The target was a sulfate transporter/antisigma-factor antagonist STAS protein from Pseudonocardia, possibly a single domain of it: MEEQPERVSSPSEWHSAEGEARAVWLRPGVVCVSLTGEIDLLNCDGMGRWLEGLPADTIQLDLTGVRFLAVCGARRLAHLRAELQARSGTLRVLPPREPVIRRVLEATGPFEIVEPVVDSSG

The starting binder was a nanobody (VHH) of 114 residues: QVQLVESGGGLVQAGGSLRLSCAASGSTFRPLLMGWYRQAPGKQRELVAAIFNDRLTIYADSVKGRFTLSRDNAKNTVYLQMNSLKPEDTAVYYCNVHVPEQYWGQGTQVTVSS

Predicted starting complex, target first:
Amino acid sequence: MEEQPERVSSPSEWHSAEGEARAVWLRPGVVCVSLTGEIDLLNCDGMGRWLEGLPADTIQLDLTGVRFLAVCGARRLAHLRAELQARSGTLRVLPPREPVIRRVLEATGPFEIVEPVVDSSG
Amino acid sequence: QVQLVESGGGLVQAGGSLRLSCAASGSTFRPLLMGWYRQAPGKQRELVAAIFNDRLTIYADSVKGRFTLSRDNAKNTVYLQMNSLKPEDTAVYYCNVHVPEQYWGQGTQVTVSS
């Protein structure tokens, strides 16, 4: 592990000690986000503020790299979904692979699931 | 530095098919996103299809069901199979990758005659 003590959150990157996100803008208002690492009580508000601050109508959120998601993190994602819906936007989620983390998401509300790339031939 | 080599464009009659390819070279990184945008004369560049994080494929509504994006990670290459082509698909198609810097190909012309 060669973590460099770099600063930097930006419209395309969010960083914390245990978790990170990267965003790719497909077009104005449409963003794909990869969230990785661990989301806990220490960083869930930072994650939530960063996601809510994205100028996006549609967010496609890849959670497959998340190793831990505390209830506070899942609640921030549920709040994000509600805010997007209020302005006719959409949150779509590719859920984590770990069953325990999936259950935390399910407990905080239904999320619209995106189809994964399962059968792409390389 | 990443270099992108696009191929497969050309002229085809409506209803026909073309397959575009884009090979990325000059880097050992695996891109966070690979895909295709297109731009018709006088219009803004628009997303056609992209694969994000090797896990999520995204299509413009106008091409769903007709176009298929695939990726060969061993060759660092993305393919766009374009079926049931329409004159409205006429455009310059640009390969796009994020590693994490963004790179664009030179573009390949696709022309669909009616």
């Amino acid at each position: 592990m060669e973590e460099q003590p770099e600063r930097v959150s930006s419209p395309s990157e969010w960083h914390s000690a245990e978790g990170e996100a990267r965003a790719v803008w497909l077009r104005p208002g449409v963003v794909c986000v990869s969230l990785t690492g661990e989301i806990d009580l220490l960083n869930c508000d930072g994650m939530g503020r960063w996601l809510e601050g994205l100028p996006a109508d549609t967010i496609q959120l890849d959670l497959t790299g998340v190793r831990f998601l505390a209830v506070c993190g899942a609640r921030r994602l549920a709040h994000l979904r509600a805010e997007l819906q209020a302005r006719s936007g959409t949150l779509r989620v590719l859920p984590p692979r770990e069953p325990v983390i999936r259950r935390v998401l399910e407990a905080t509300g239904p999320f619209e699931i995106v189809e994964p790339v399962v059968d792409s031939s390389g | 530095q990443v270099q992108l080599v696009e191929s497969g464009g050309g002229l085809v009659q409506a209803g026909g098919s073309l397959r575009l390819s884009c090979a990325a070279s000059g880097s050992t990184f695996r891109p966070l996103l690979m895909g295709w945008y297109r731009q018709a004369p006088g219009k803004q560049r628009e997303l056609v299809a992209a694969i994000f994080n090797d896990r999520l494929t995204i299509y413009a509504d106008s091409v769903k069901g007709r176009f298929t994006l695939s990726r060969d990670n061993a060759k660092n290459t993305v393919y766009l199979q374009m079926n049931s082509l329409k004159p409205e698909d006429t455009a310059v198609y640009y390969c796009n990758v994020h590693v994490p810097e963004q790179y664009w190909g030179q573009g390949t012309q696709v022309t669909v005659s009616s």

The site lay mostly on the target's strands. A hydrophobic patch around target Val24, Leu26 and Cys32 met side chains from the nanobody's framework and its three binding loops, CDR1 to CDR3. Beside it, target Ser34, Asp62 and Thr64 offered polar partners to CDR2.

Residues are numbered sequentially along each chain, not by an antibody scheme, and all mutations were in the binder. Nothing was measured at the bench: the structures and outcomes were all computed.

## Trial 1: L56P

Leu56, in CDR2, rested against target Gln60 and Val114. With L56P, the nanobody was predicted to bind far worse than the starting design, which was kept. The variant could not be placed reliably on the target. Proline restricts the backbone and lacks an amide hydrogen, so it may have distorted the loop.

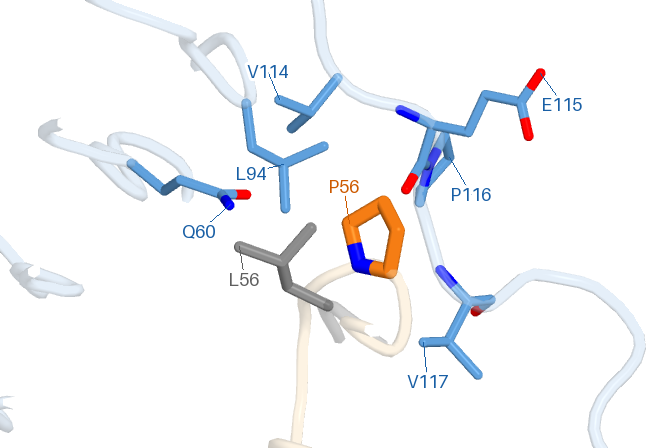
L56P overlaid on the earlier pose near target Gln60 and Val114, with the old side chain gray, the new one orange and target residues blue. Here and below, any dashes link polar atoms that lie close in one sampled model; the text counts only contacts that most of the models share.

## Trial 2: P100R

P100R replaced a CDR3 proline that only grazed target Arg22. The variant was superior by the score and became the best design so far. Arg100 just reached target Glu13, while binder Tyr37 lost its packing against target Leu26. Charge attraction or a freer backbone may have helped, but such sparse contacts did not explain the gain.

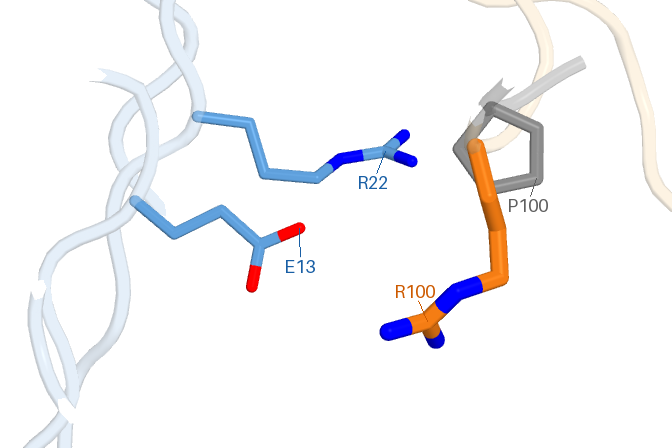
P100R with target Glu13 and Arg22.

## Trial 3: R55G+T57A+H98F

In CDR2, Arg55 hydrogen-bonded to target Thr64 and lay against Leu94, near the like-charged Arg97, while binder Thr57 touched target Val117. His98, in CDR3, met target Val24. R55G+T57A+H98F was predicted to destabilize the complex greatly and was dropped. No dependable arrangement emerged. Losing the arginine side chain was a plausible cause, though the three effects could not be separated.

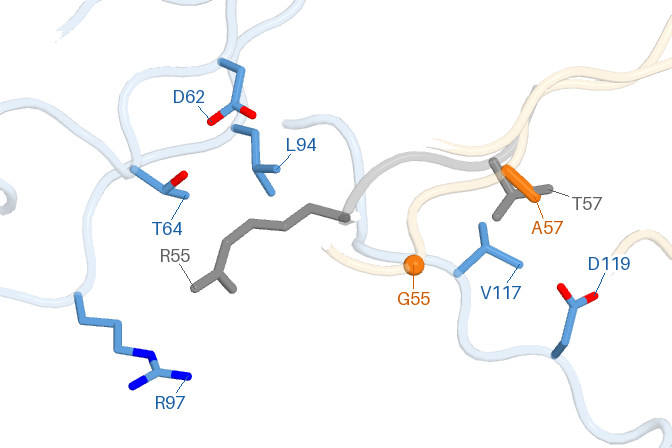
R55G+T57A overlaid on the earlier pose, with target Asp62, Thr64, Leu94 and Val117.

## Trial 4: L33V+I58P+R100H

This trial altered Leu33 in CDR1, which contacted target Val24; Ile58 in CDR2, which contacted target Leu26; and Arg100, which brushed target Glu13. The combination was far inferior by the score and was discarded. Its binding geometry was uncertain. Proline may have disrupted the end of CDR2, and the shorter valine may have loosened the hydrophobic fit.

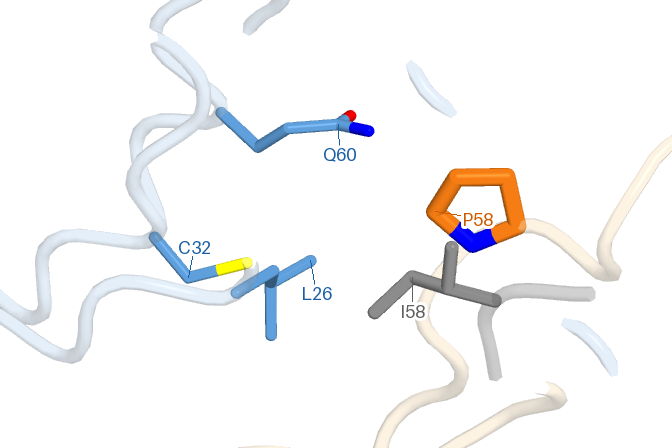
I58P overlaid on the earlier pose, with target Leu26, Cys32 and Gln60.

## Trial 5: L56W+I58T+R100W

Before these mutations, Leu56 lay against target Gln60 and Val114, Ile58 against target Leu26, and Arg100 at the edge of target Glu13. The variant was predicted to bind better, and all three mutations were carried forward.

Trp56 spread across target Gln60, Leu61, Asp62, Arg92, Val93, Leu94 and Val114. Thr58 still touched target Leu26 and added a hydrogen bond to Gln60. Trp100 leaned on target Arg7 and Arg22, and binder Leu33 now also reached target Leu26. Broad rings suit both strand surfaces and arginine side chains, and threonine offers a methyl group alongside a hydroxyl, so any of the three could have contributed.

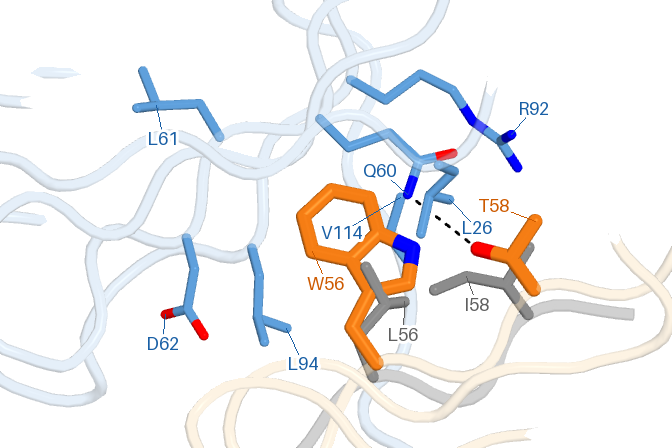
L56W+I58T with target Leu26, Gln60, Arg92, Leu94 and Val114.

## Trial 6: S27D+F29N+L33I

All three mutations fell in CDR1, where Ser27 and Phe29 had no consistent partner and Leu33 sat against target Val24 and Leu26. Together they were predicted to be very harmful, and none was kept. No reliable contacts could be read. Isoleucine branches closer to the backbone than leucine and may have fitted poorly, or the other mutations may have reshaped the loop.

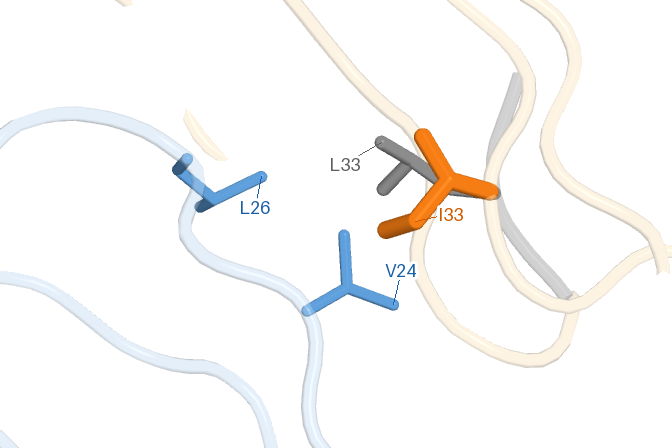
L33I with target Val24 and Leu26.

## Trial 7: N53M+H98T+W100F

Asn53, in CDR2, hydrogen-bonded to target Ser34 and Asp62. In CDR3, His98 touched target Val24, and Trp100 touched target Arg7 and Arg22. N53M+H98T+W100F was predicted to bind far worse than the best design so far and was rejected. Its placement was unresolved. Methionine cannot reproduce asparagine's hydrogen bonds, which may account for part of the loss.

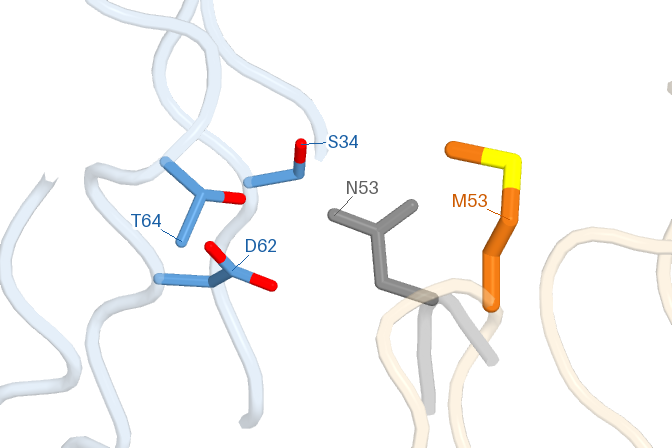
N53M overlaid on the earlier pose, with target Ser34, Asp62 and Thr64.

## Trial 8: Q102E

Q102E put a negative charge on a CDR3 position that made no lasting contact with the target. The mutation was predicted to be harmless but offered no clear gain, so Gln102 stayed. Glutamate found no partner either, which probably explained the indifference.

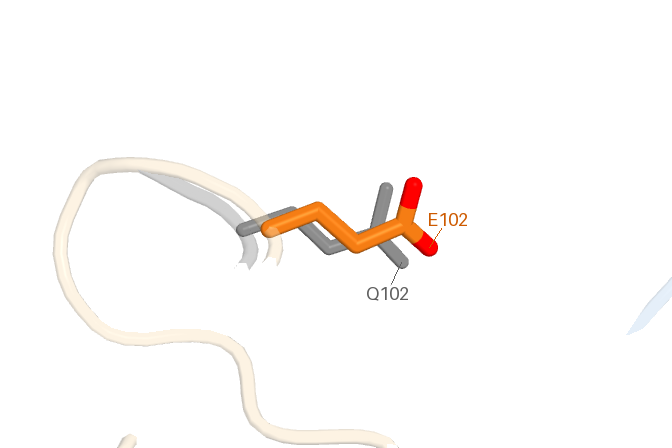
Q102E, with no target residue close enough to draw.

## Trial 9: R55E

Binder Arg55 formed a salt bridge with target Asp62, hydrogen-bonded to target Thr64 and lay along target Leu94. R55E, a charge reversal, was predicted to destabilize the complex severely and was not retained. No trustworthy bound structure resulted. Glutamate would probably repel target Asp62, and this single mutation gave direct evidence that the predictions were sensitive to position 55.

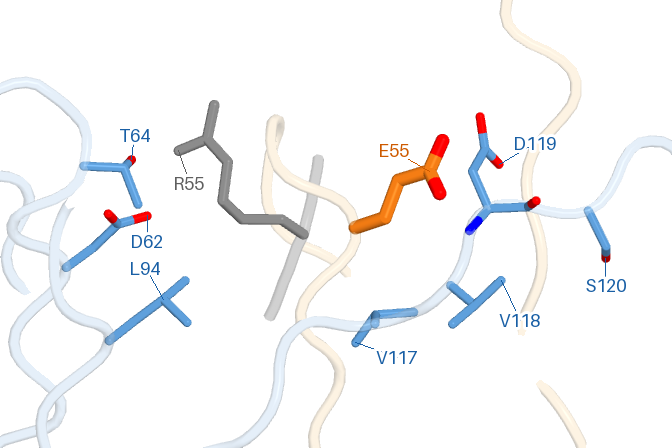
R55E overlaid on the earlier pose, with target Asp62, Thr64 and Leu94.

## Trial 10: T57W+W100F

Thr57, in CDR2, had no persistent partner at this stage, while Trp100 rested on target Arg7 and Arg22. T57W+W100F was predicted to stabilize the complex and gave the new best design so far.

Trp57 reached Val117 and Val118 in the target's C-terminal loop, and Phe100 kept only target Arg22. Covering the valines was a plausible source of the gain, although neither mutation was tested alone. W100F had also appeared in trial 7, a reminder that a poor combination can contain an acceptable mutation.

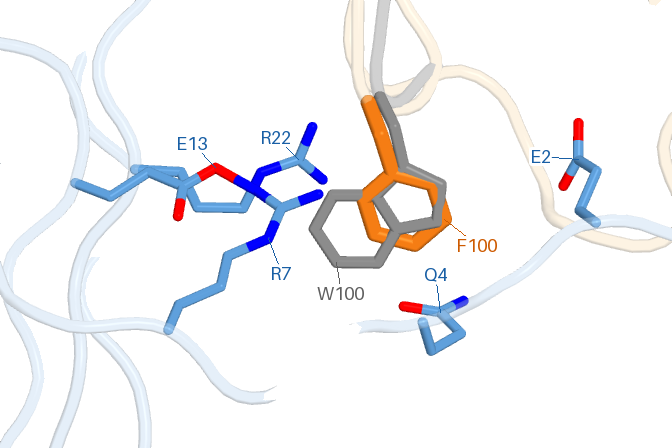
W100F with target Arg7, Glu13 and Arg22.

## Trial 11: F29N+F52M+V99H

Phe29 now touched target Glu2. Phe52, in CDR2, covered target Val24, Cys32, Val33 and Ser34, and the backbone of Val99, in CDR3, hydrogen-bonded to target Arg22. By the score, F29N+F52M+V99H was far inferior, and it was set aside. The complex was too uncertain to inspect. Flexible methionine may have filled the hydrophobic patch less well than a flat ring, though the other mutations could also have mattered.

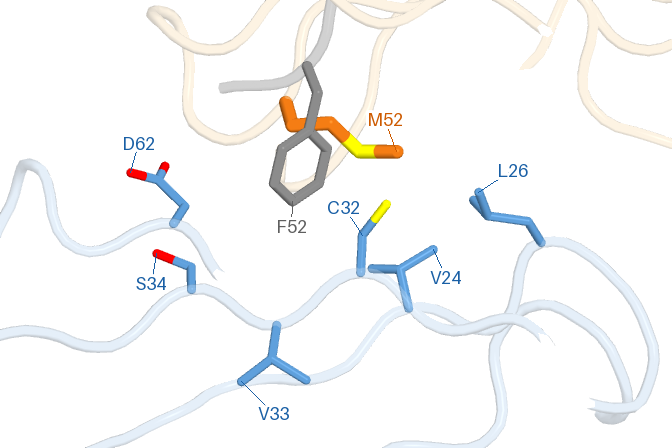
F52M with target Val24, Cys32, Val33 and Ser34.

## Trial 12: N53F+W57H

N53F+W57H changed two CDR2 residues: the asparagine bonded to target Ser34 and Asp62, and the tryptophan lying on target Val117 and Val118. Predicted binding was much worse, and the pair was dropped. No clear binding mode remained. As in trial 7, a nonpolar residue at position 53 probably left polar target groups unsatisfied, and histidine may also have covered the valines less well.

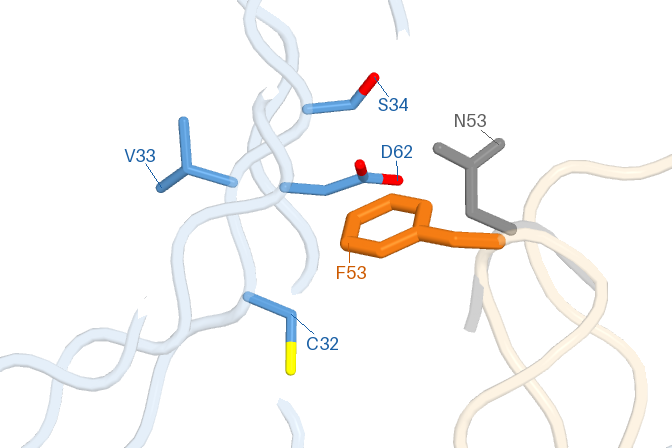
N53F with target Cys32, Ser34 and Asp62.

## Trial 13: F29V+L32Y+R55K

In CDR1, Phe29 contacted target Glu2, and Leu32 contacted target Arg22 and Val24. Arg55 held its bonds to target Asp62 and Thr64. F29V+L32Y+R55K was predicted to be highly harmful and was not adopted. Its contacts could not be assigned. Lysine keeps the charge but lacks arginine's spread of hydrogen-bond donors, and tyrosine may have crowded position 32.

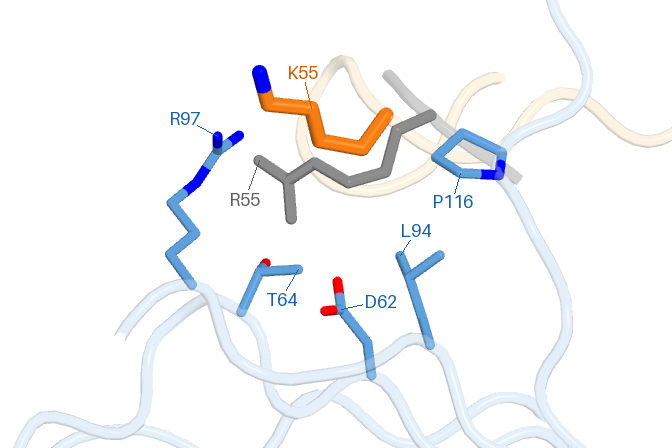
R55K with target Asp62, Thr64, Leu94 and Arg97.

## Trial 14: R55F+F100N

R55F+F100N replaced the arginine that paired with target Asp62, close to target Arg97, and the ring that lay on target Arg22. A large destabilization was predicted, so both residues stayed as they were. The variant had no well-defined position on the target. Any relief of repulsion from target Arg97 was apparently outweighed by losing the salt bridge, the ring contact or both.

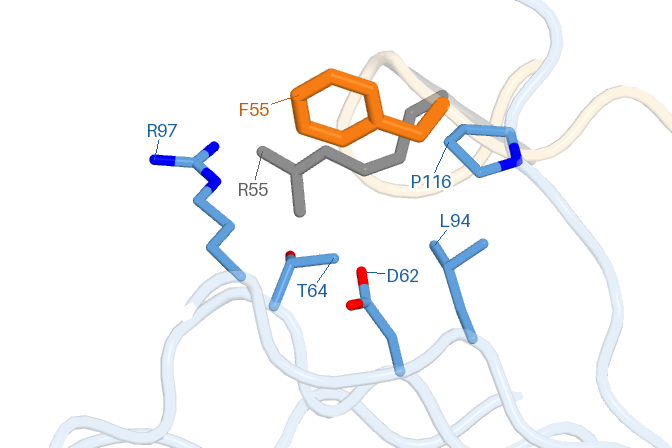
R55F with target Asp62, Thr64, Leu94 and Arg97.

## Trial 15: V99E+F100G

Both of these CDR3 residues engaged target Arg22, Val99 through its backbone and Phe100 through packing. V99E+F100G was predicted to bind worse and was not kept. Neither new residue held a stable contact, and the nanobody shifted on the target. Glutamate thus gained no salt bridge with the arginine, perhaps because glycine made the loop too flexible.

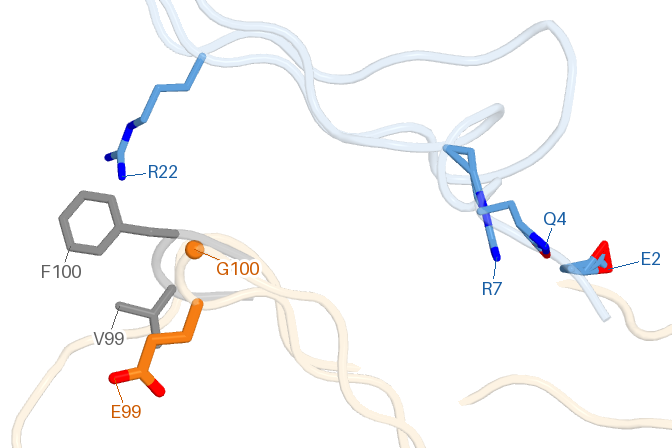
V99E+F100G with target Glu2, Gln4, Arg7 and Arg22.

## Trial 16: L33Y

L33Y exchanged the CDR1 leucine nestled against target Val24 and Leu26 for an aromatic residue. This one mutation was far inferior by the score, and leucine was retained. No convincing complex was obtained. Tyrosine was probably too bulky or polar here. Valine and isoleucine had also appeared in poor combinations, consistent with a preference for leucine's shape.

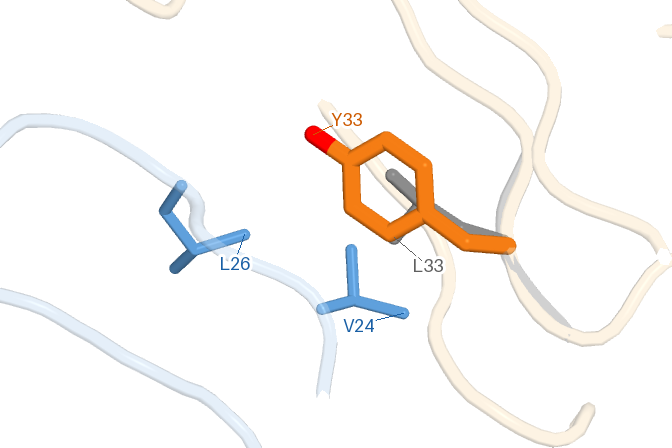
L33Y with target Val24 and Leu26.

## Trial 17: W57F

W57F reduced the size of the CDR2 ring that covered target Val117 and Val118. Predicted binding was about the same, and Trp57 remained in the best design so far. Phe57 touched only target Val117, suggesting that a smaller ring sufficed and that reaching Val118 added little.

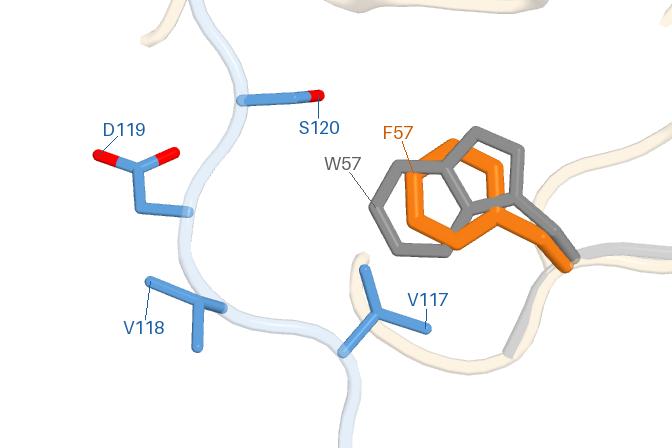
W57F with target Val117 and Val118.

## Trial 18: S27R+F52M+W56K

Ser27, in CDR1, hydrogen-bonded to target Glu2. Phe52 sat on the patch around target Val24 and Cys32, and Trp56 spanned the strands bearing target Gln60 and Arg92. S27R+F52M+W56K was predicted to be very harmful and was discarded. Its interface could not be defined. Removing two rings probably cost much packing, and lysine may have been repelled by target Arg92.

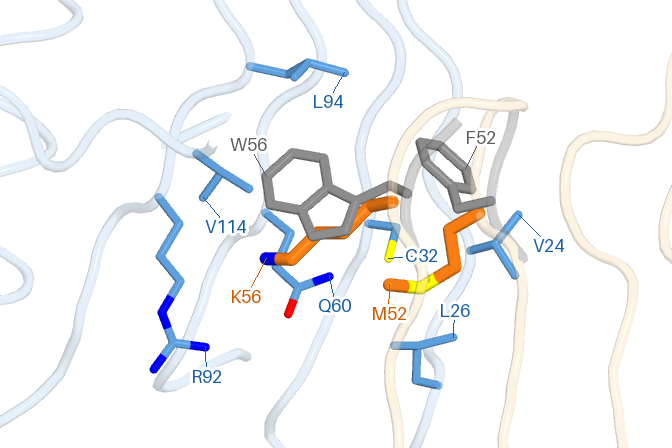
F52M+W56K overlaid on the earlier pose, with target Val24, Cys32, Gln60 and Arg92.

## Trial 19: F52Y+R55K

F52Y added a hydroxyl to the ring facing target Val24 and Cys32 through Ser34, and R55K changed the basic group bonded to target Asp62 and Thr64. The pair was predicted to bind far worse and was rejected. No reliable placement was found. The hydroxyl may have lacked room, or lysine may have missed arginine's bonding geometry; chemical similarity did not protect this pair.

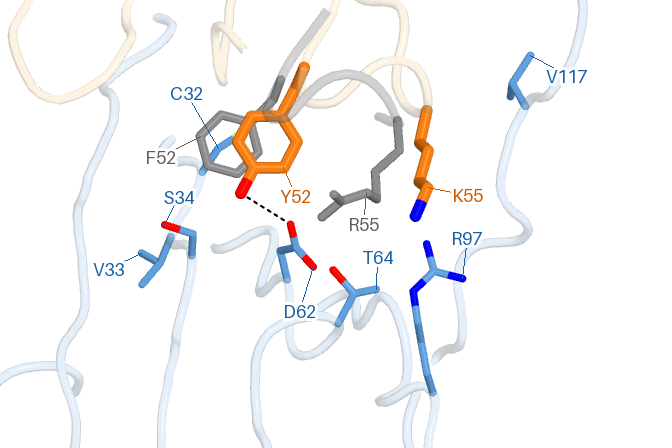
F52Y+R55K with target Cys32, Ser34, Asp62 and Thor64.

## The resulting design

The best design overall came from trial 10: QVQLVESGGGLVQAGGSLRLSCAASGSTFRPLLMGWYRQAPGKQRELVAAIFNDRWWTYADSVKGRFTLSRDNAKNTVYLQMNSLKPEDTAVYYCNVHVFEQYWGQGTQVTVSS

It differed from the start by L56W+T57W+I58T+P100F. It was far superior to the starting design by the score, and its interface was predicted with confidence.

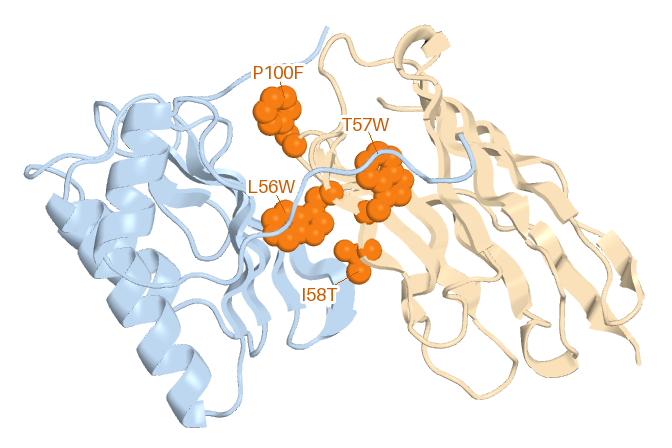
The final complex, with the target pale blue, the binder pale orange and side chains that differ from the start as orange spheres.

The predictions favored an interface carried mainly by CDR2. Its polar part used Asn53 to bond with target Ser34 and Asp62, and Arg55 to bond with target Asp62 and Thr64. Its hydrophobic part placed binder Phe52, Leu32, Leu33 and His98 around target Val24, while framework Tyr37 and Leu47 met target Leu26. Single mutations supported the importance of binder Leu33 and Arg55, whereas the case for Phe52 and Asn53 rested on combinations.

Around that core, the favored designs had a broad aromatic side chain at binder position 56, tryptophan or phenylalanine at 57, a small hydrogen-bonding residue at 58, and a ring at 100 against target Arg22. Position 102 tolerated a negative charge. With the caution that many mutations came in groups, the predictions argued against proline at 56 or 58, nonpolar residues at 53, stripping CDR3 of its contacts with target Arg22, and replacing binder Leu33, Phe52 or Arg55, even with close chemical relatives.